Mutations in a minibinder against a Ralstonia pseudosolanacearum tail fiber assembly protein

The starting design, a 68-residue minibinder, sat with its third helix and first strand against loops of a tail fiber assembly protein from Ralstonia pseudosolanacearum.

Target sequence: MMTVEHLAYVLAQAYPTLARGRDYWVSHPVDSTTLEQIGPPWIPVWLPADPPKPTDDDIARLCSLHCEAATRHVLGTEMRAKRDALLAEADRLVLKAEDAEDPDQLTAARRYRKALRDLPQQAGFPDAVEWPAMPASLTV

Starting design: NIEKEAKKALKKLSKKEKDLYKDDPEKFVEIVIKAFAEVFDNIDSVDMGKDIIEVYADGESIPIPLKQ

This is the structural model for those sequences.
């Protein structure tokens, strides 16, 4: 399902002189409890008269033109957010290994953290990310 | 504080406008965004739940319940 970030990206490509949050806004419906998207995005406000607000057919055409780039952009952002959460935990594991004065544990924790830092440089990023495994010695 | 100012802007809506979230949520979102645009320059989106909105500003999510 297309997200507001897909639609915002597509509009930014199609209308480079307009700005999200100034000239137009995008929205999607969310679940009231989880706040997760439950339906497709739309354009509730479009202030310019020229160019006019894109029609649904215009949006479908623009999404088709920019679909791969928009998908990769959004996926890359999501993968970086997931990596950053794991990096925060990895930093804690390195500190724990230092306090334990255990060189094997420290080496494992640092290797895991480095793999996470380098994750966006993988050839398959963001489409086929190889997530490093947390070392089993650090979970106990 | 964006949450405080957003709630203040929502209070300025008429009763008819406030009640739209029940009957015409897309129109409600339009009215809310236009009201926020008069007082903020950093709103990225306003996303609509059944009785809540989620305001995105400067990369942060601010949930605002609509039911009192």
């Amino acid at each position: 399902m297309m997200t507001v970030e897909h639609l915002a990206y597509v509009l930014a490509q199609a209308y480079p002189t307009l700005a999200r949050g100034r000239d137009y806004w995008v929205s999607h419906p969310v679940d009231s409890t989880t706040l997760e998207q439950i339906g497709p995005p739309w354009i509730p406000v479009w202030l310019p008269a020229d160019p006019p607000k894109p029609t649904d057919d215009d949006i479908a055409r623009l999404c088709s033109l920019h679909c791969e780039a928009a998908t990769r952009h959004v996926l890359g952002t999501e993968m970086r957010a997931k990596r950053d959460a794991l990096l925060a935990e990895a930093d804690r594991l390195v500190l724990k290994a230092e306090d334990a004065e255990d060189p094997d544990q420290l080496t494992a924790a640092r290797r895991y953290r480095k793999a996470l830092r380098d994750l966006p440089q993988q050839a398959g990023f963001p489409d086929a990310v190889e997530w490093p495994a947390m070392p089993a010695s650090l979970t106990v | 504080n964006i949450e405080k100012e957003a709630k203040k802007a929502l209070k300025k809506l008429s009763k008819k406008e406030k009640d739209l979230y029940k009957d015409d949520p897309e129109k409600f979102v339009e009215i809310v965004i236009k009201a926020f645009a008069e007082v903020f320059d950093n709103i990225d989106s306003v996303d609509m739940g059944k009785d809540i909105i989620e305001v995105y500003a400067d990369g942060e999510s601010i949930p605002i319940p609509l039911k009192q």

The helix covered the target's Trp25, Trp42, Pro44 and Val45, while the strand paired its backbone with the target's His28 and Val30. Nearby binder residues hydrogen-bonded to the target's Arg20 and Ser32, and two more strands met its Leu35. All structures and changes in binding described here were predicted, not measured. Every mutation was in the binder, and each round began from the best design so far.

Round 1 tested I33F+A37W. Both helix residues had touched the target's Trp25, and Ile33 also its Pro44 and Val45. In this variant, predicted recognition of the target was far poorer than in the starting design. No reliable binding pose emerged, perhaps because the helix face lacked room for two aromatic rings.

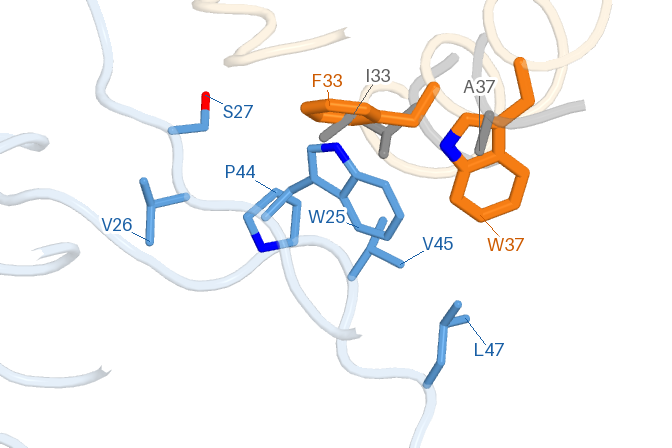
I33F+A37W near the target's Trp25, Pro44 and Val45, with old side chains gray, new ones orange and target residues blue. The close-ups each come from a single predicted structure, whose polar contacts are dashed; only those that persist from model to model count as bonds in the text.

Round 2 made K50R in a loop whose backbone hydrogen-bonded to the target's Ser32. The variant was predicted to perform worse than the starting design. Arg50 kept that bond, so the contacts did not explain the decline.

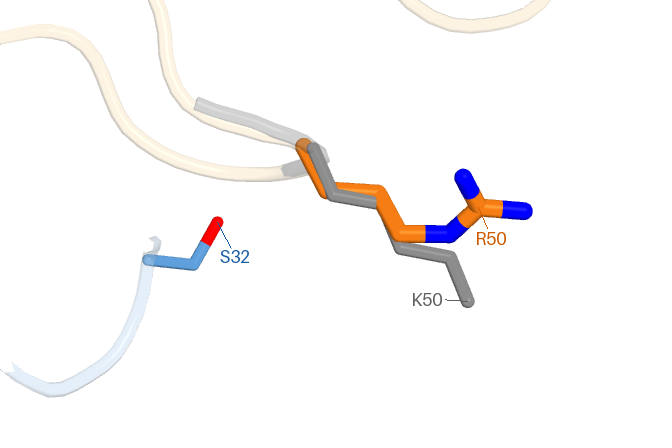
K50R beside the target's Ser32.

Round 3 introduced M48F where the first strand paired with the target's His28 and Val30. It likely made a far looser binder, according to the prediction. Phe48 retained the backbone bond to Val30 but not to His28, suggesting that the rigid ring disturbed the pairing.

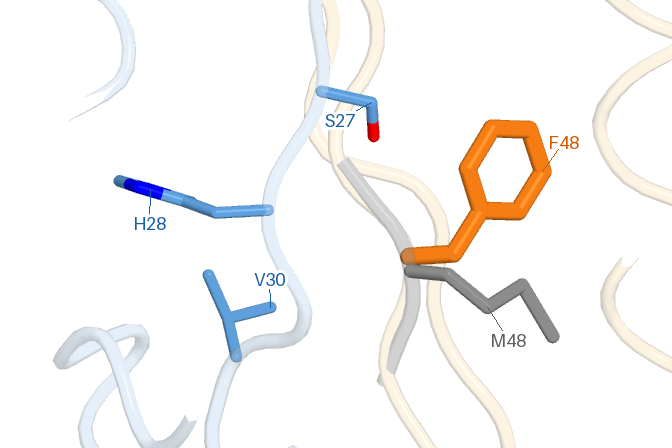
M48F near the target's Ser27, His28 and Val30.

Round 4 tested D47E. Asp47 had rested against the target's His28 and hydrogen-bonded to its backbone. With D47E, the modelled binder appeared to bind much less tightly. Glu47 touched the target's His28 and Val30 without that bond, and the binder's Met48 also lost its bond to His28. The extra methylene probably carried the carboxylate past its partner.

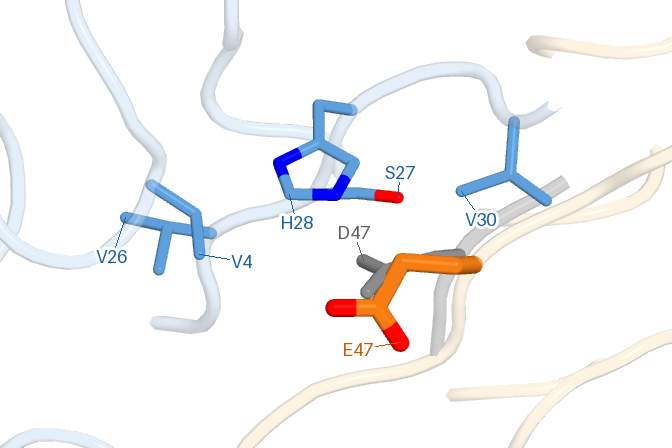
D47E near the target's His28 and Val30.

Round 5 combined E26F+D44Y. Glu26 had lain against the target's Trp42, and Asp44 had made a backbone hydrogen bond to its Arg20. The pair was expected to lower affinity. Phe26 still met Trp42, while Tyr44 touched Arg20 without the bond. That loss may have mattered, although neither mutation was tested alone.

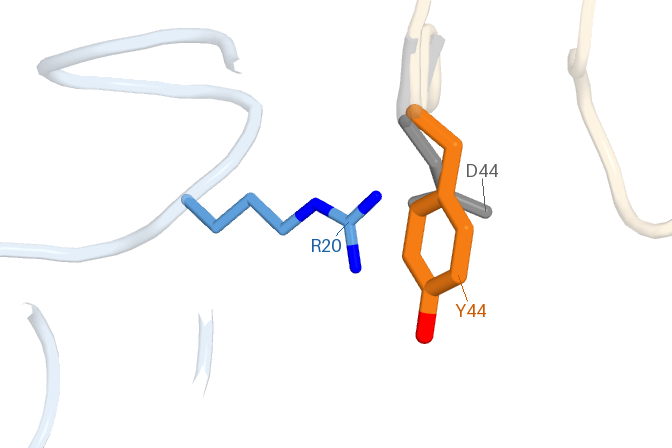
D44Y beside the target's Arg20.

Round 6 made K34V+E54F, at a helix contact with the target's Val45 and a second-strand contact with its Leu35. Predicted recognition was far poorer than in the starting design, and the binder could not be placed with confidence. Valine's low helix propensity may have contributed, but the two effects were not separated.

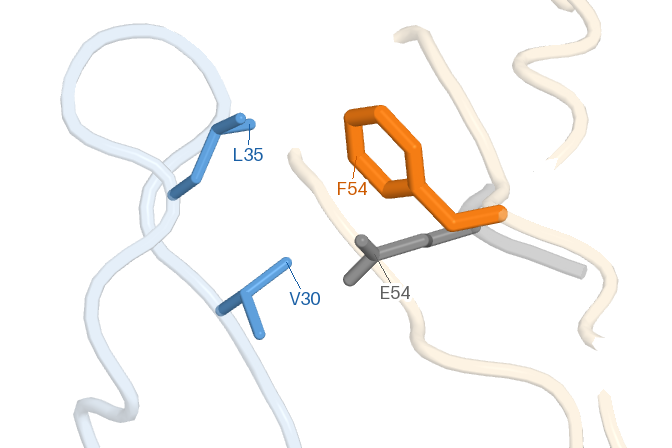
E54F near the target's Val30 and Leu35.

Round 7 tested V29E+D44Q. Val29 had nestled against the target's Trp42 and Pro44, and the Asp44 backbone had bonded to its Arg20. The variant was predicted to perform far worse than the starting design and gave no dependable pose. A charge in the nonpolar contact at position 29 was a plausible cause.

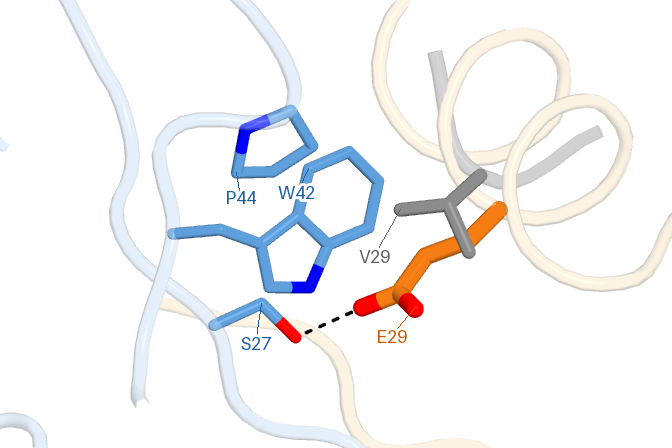
V29E near the target's Trp42 and Pro44.

Round 8 introduced E26K, reversing the charge of a helix residue lying against the target's Trp42. The prediction indicated a tighter binder, and this became the best design so far. Lys26 kept the same contact. An electron-rich indole ring may suit a neighboring cation better than a carboxylate, though no new interaction was evident.

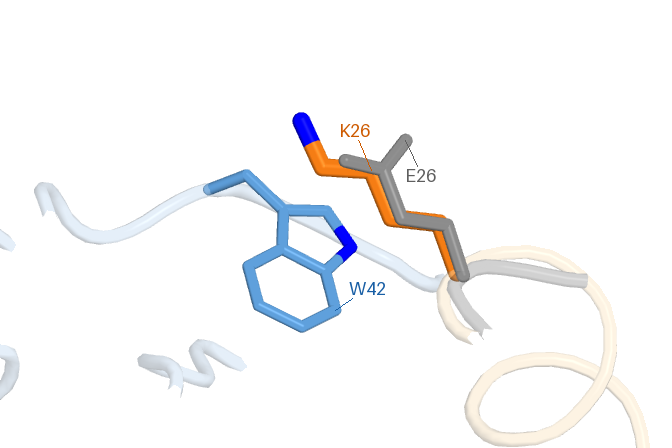
E26K beside the target's Trp42.

Round 9 added A37R to the E26K design, where the small alanine had touched the target's Trp25. With it, the modelled binder appeared to bind less tightly. Arg37 still reached Trp25, so the contacts offered no clear reason; a long, charged side chain may have fitted poorly.

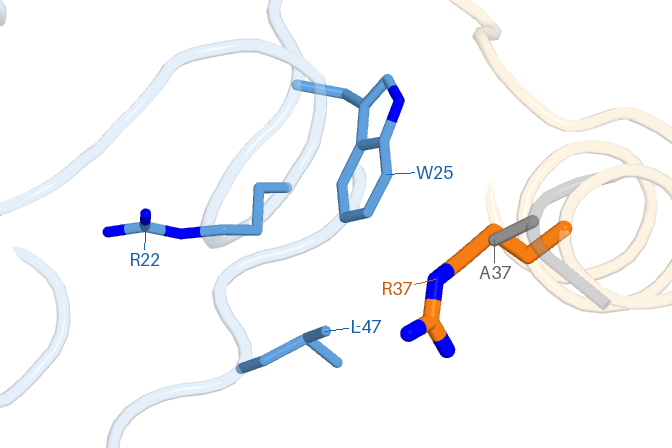
A37R near the target's Arg22 and Trp25.

Round 10 combined E30P+P63L. Glu30, in the helix, had touched the target's Val45, and Pro63, in the third strand, its Leu35. The pair was expected to lower affinity. Pro30 met the target's Trp42 and Pro44 instead, Leu63 stayed on Leu35, and the binder's Asp47 gained a hydrogen bond to the target's Ser27. However, the binder's Met48 lost its bond to the target's His28, and the binder's Ile52 and Glu54 left Leu35. Proline may have distorted the helix and shifted the interface.

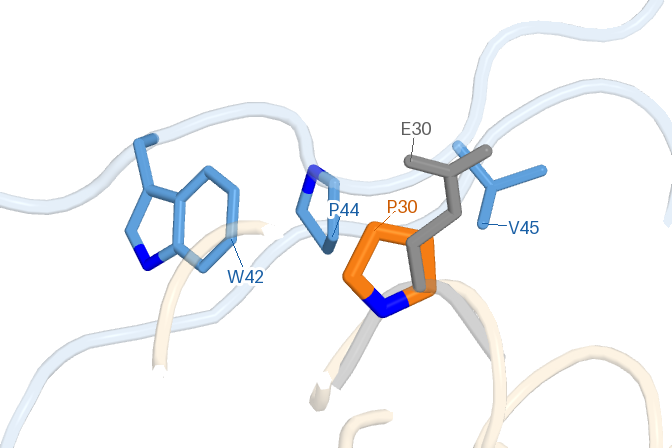
E30P near the target's Trp42, Pro44 and Val45.

Round 11 made V29N at the contact with the target's Trp42 and Pro44. Predicted recognition was far poorer than in the best design so far, with no trustworthy pose. Together with round 7, this suggested that position 29 needed a nonpolar side chain, since even an uncharged polar one was costly.

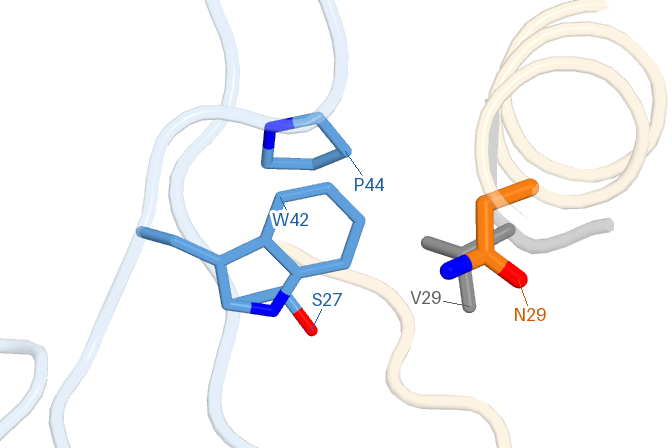
V29N near the target's Trp42 and Pro44.

Round 12 tested I43Q at a loop residue whose backbone hydrogen-bonded to the target's Trp25. The variant was predicted to perform far worse than the best design so far. Gln43 kept that bond and added another to Trp25, but the binder's Asp44 lost its bond to the target's Arg20. The added bond apparently could not offset that loss or the removal of a hydrophobic side chain.

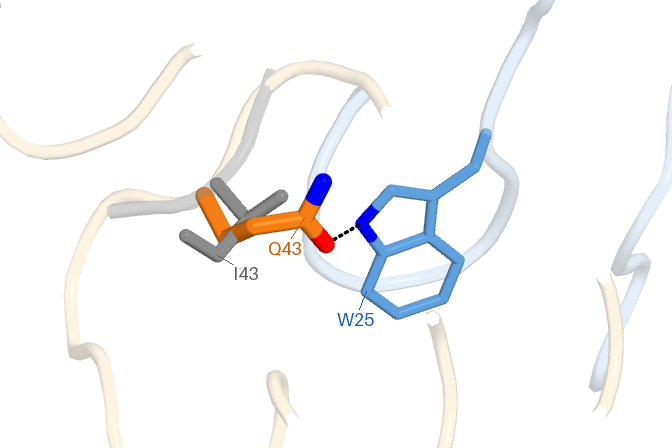
I43Q beside the target's Trp25.

Round 13 combined E30L+K50E. Glu30 had touched the target's Val45, and the Lys50 backbone had bonded to its Ser32. By prediction, the pair likely made a far looser binder. The pose was too uncertain to reveal contacts or implicate either mutation.

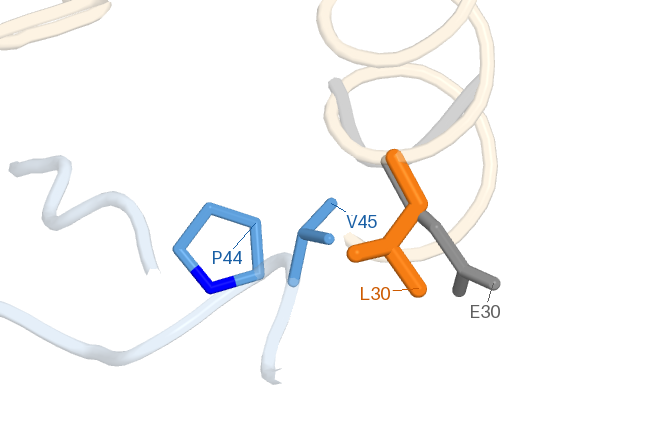
E30L near the target's Pro44 and Val45, with the variant laid onto the earlier design's pose.

Round 14 tested D47N+M48I. In the E26K design, Asp47 had touched the target's His28 and hydrogen-bonded to both its backbone and side chain, while Met48 had paired with the target's His28 and Val30. With both mutations, the modelled binder appeared to bind more tightly, and they were carried forward with E26K. All those contacts persisted, and Ile48 also reached the target's Trp42. Asparagine probably preserved aspartate's reach, while β-branched isoleucine suited the strand and added nonpolar contact. Neither could be credited alone.

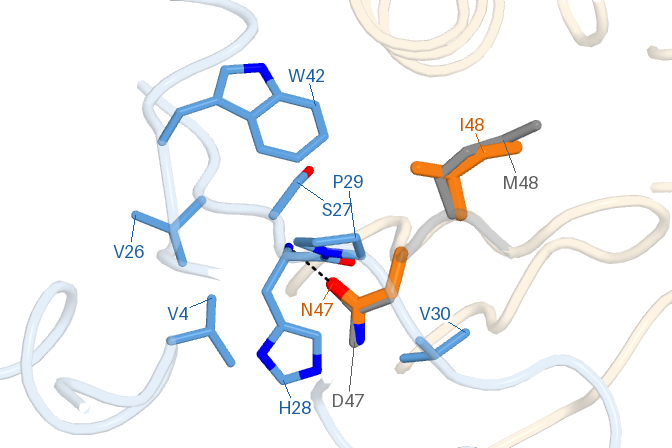
D47N+M48I near the target's His28, Val30 and Trp42.

Round 15 made K26M+I48L in this new design, where both residues had touched the target's Trp42. The pair was expected to lower affinity. Met26 stayed against Trp42; Leu48 kept its backbone bonds but left the ring, and the binder's Ile52 lost the target's Leu35. Isoleucine's shape, lysine's charge or both may have mattered.

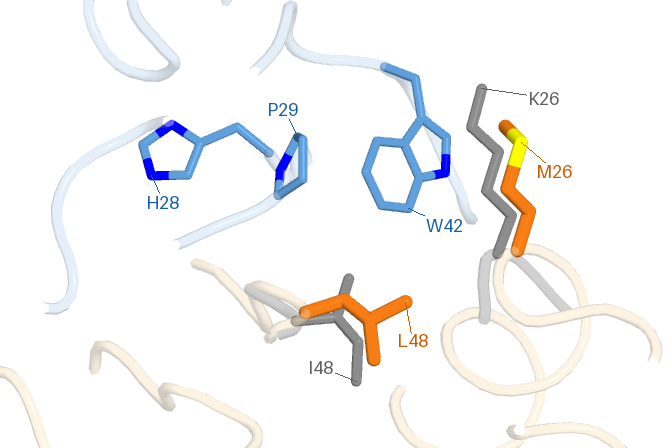
K26M+I48L near the target's His28, Pro29 and Trp42.

Round 16 combined I43Q+K50E, at loop residues with backbone bonds to the target's Trp25 and Ser32, respectively. Predicted recognition was poorer than in the best design so far. Glu50 kept its bond, but Gln43 only grazed the target's Gly21. The binder's Ala37 and Ile52 also parted from the target's Trp25 and Leu35. As in round 12, glutamine may have unsettled the loop.

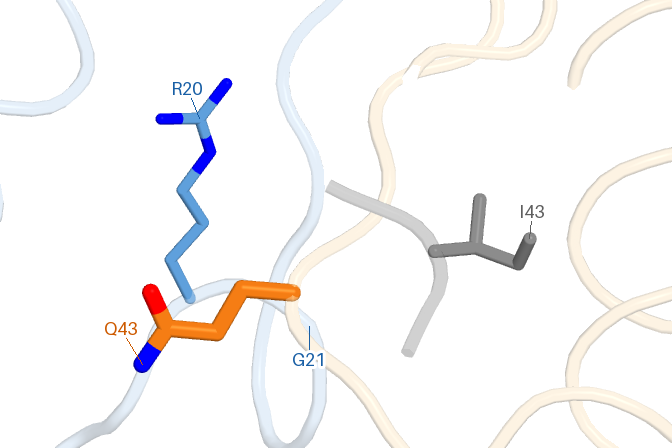
I43Q near the target's Arg20 and Gly21, with the old binder laid onto the new pose.

Round 17 introduced I43L at the same backbone contact with the target's Trp25. The variant was predicted to perform about on par with the best design so far and was not kept. Leu43 retained the bond and leaned against Trp25, while the binder's Ile48 lost the target's Trp42. The gain and loss may have cancelled.

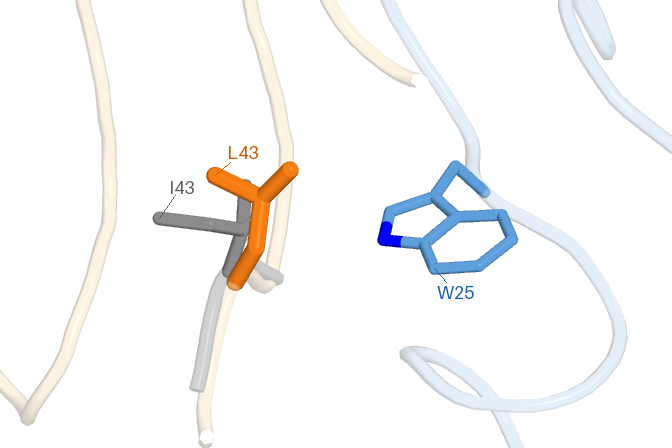
I43L beside the target's Trp25.

The best design overall carried E26K+D47N+M48I. It had a confidently modelled interface and was predicted to bind better than the starting design.

Final design: NIEKEAKKALKKLSKKEKDLYKDDPKKFVEIVIKAFAEVFDNIDSVNIGKDIIEVYADGESIPIPLKQ

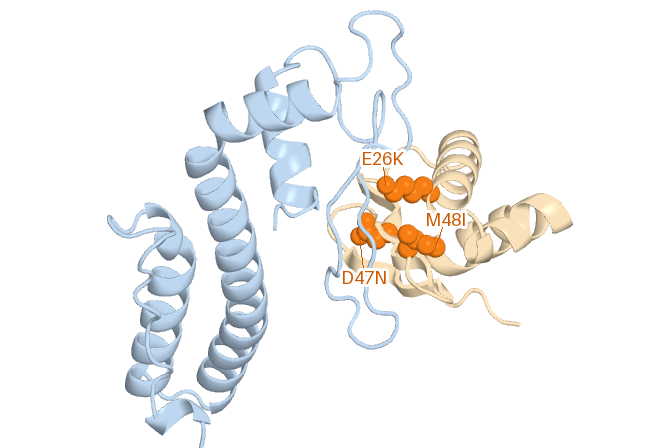
The final complex, with the target pale blue, the binder pale orange and the side chains changed by E26K+D47N+M48I as orange spheres.

Against this target, the predictions favored a binder helix with compact nonpolar side chains, Val29, Ile33 and Ala37, over the target's Trp25, Trp42, Pro44 and Val45, with lysine rather than glutamate at binder position 26. They also favored a strand paired with the target's His28 and Val30, carrying a short hydrogen-bonding side chain at 47 and a β-branched hydrophobic one at 48, best met by Asn47 and Ile48 together. Binder position 43 suited isoleucine or leucine.

The predictions argued against polar residues at binder positions 29 and 43, arginine at 37 or 50, the longer glutamate at 47 and phenylalanine at 48. Aromatic residues or proline on the helix face also fared poorly, though only in paired mutations. New contacts did not rescue variants that lost backbone hydrogen bonds to the target's His28 or Arg20.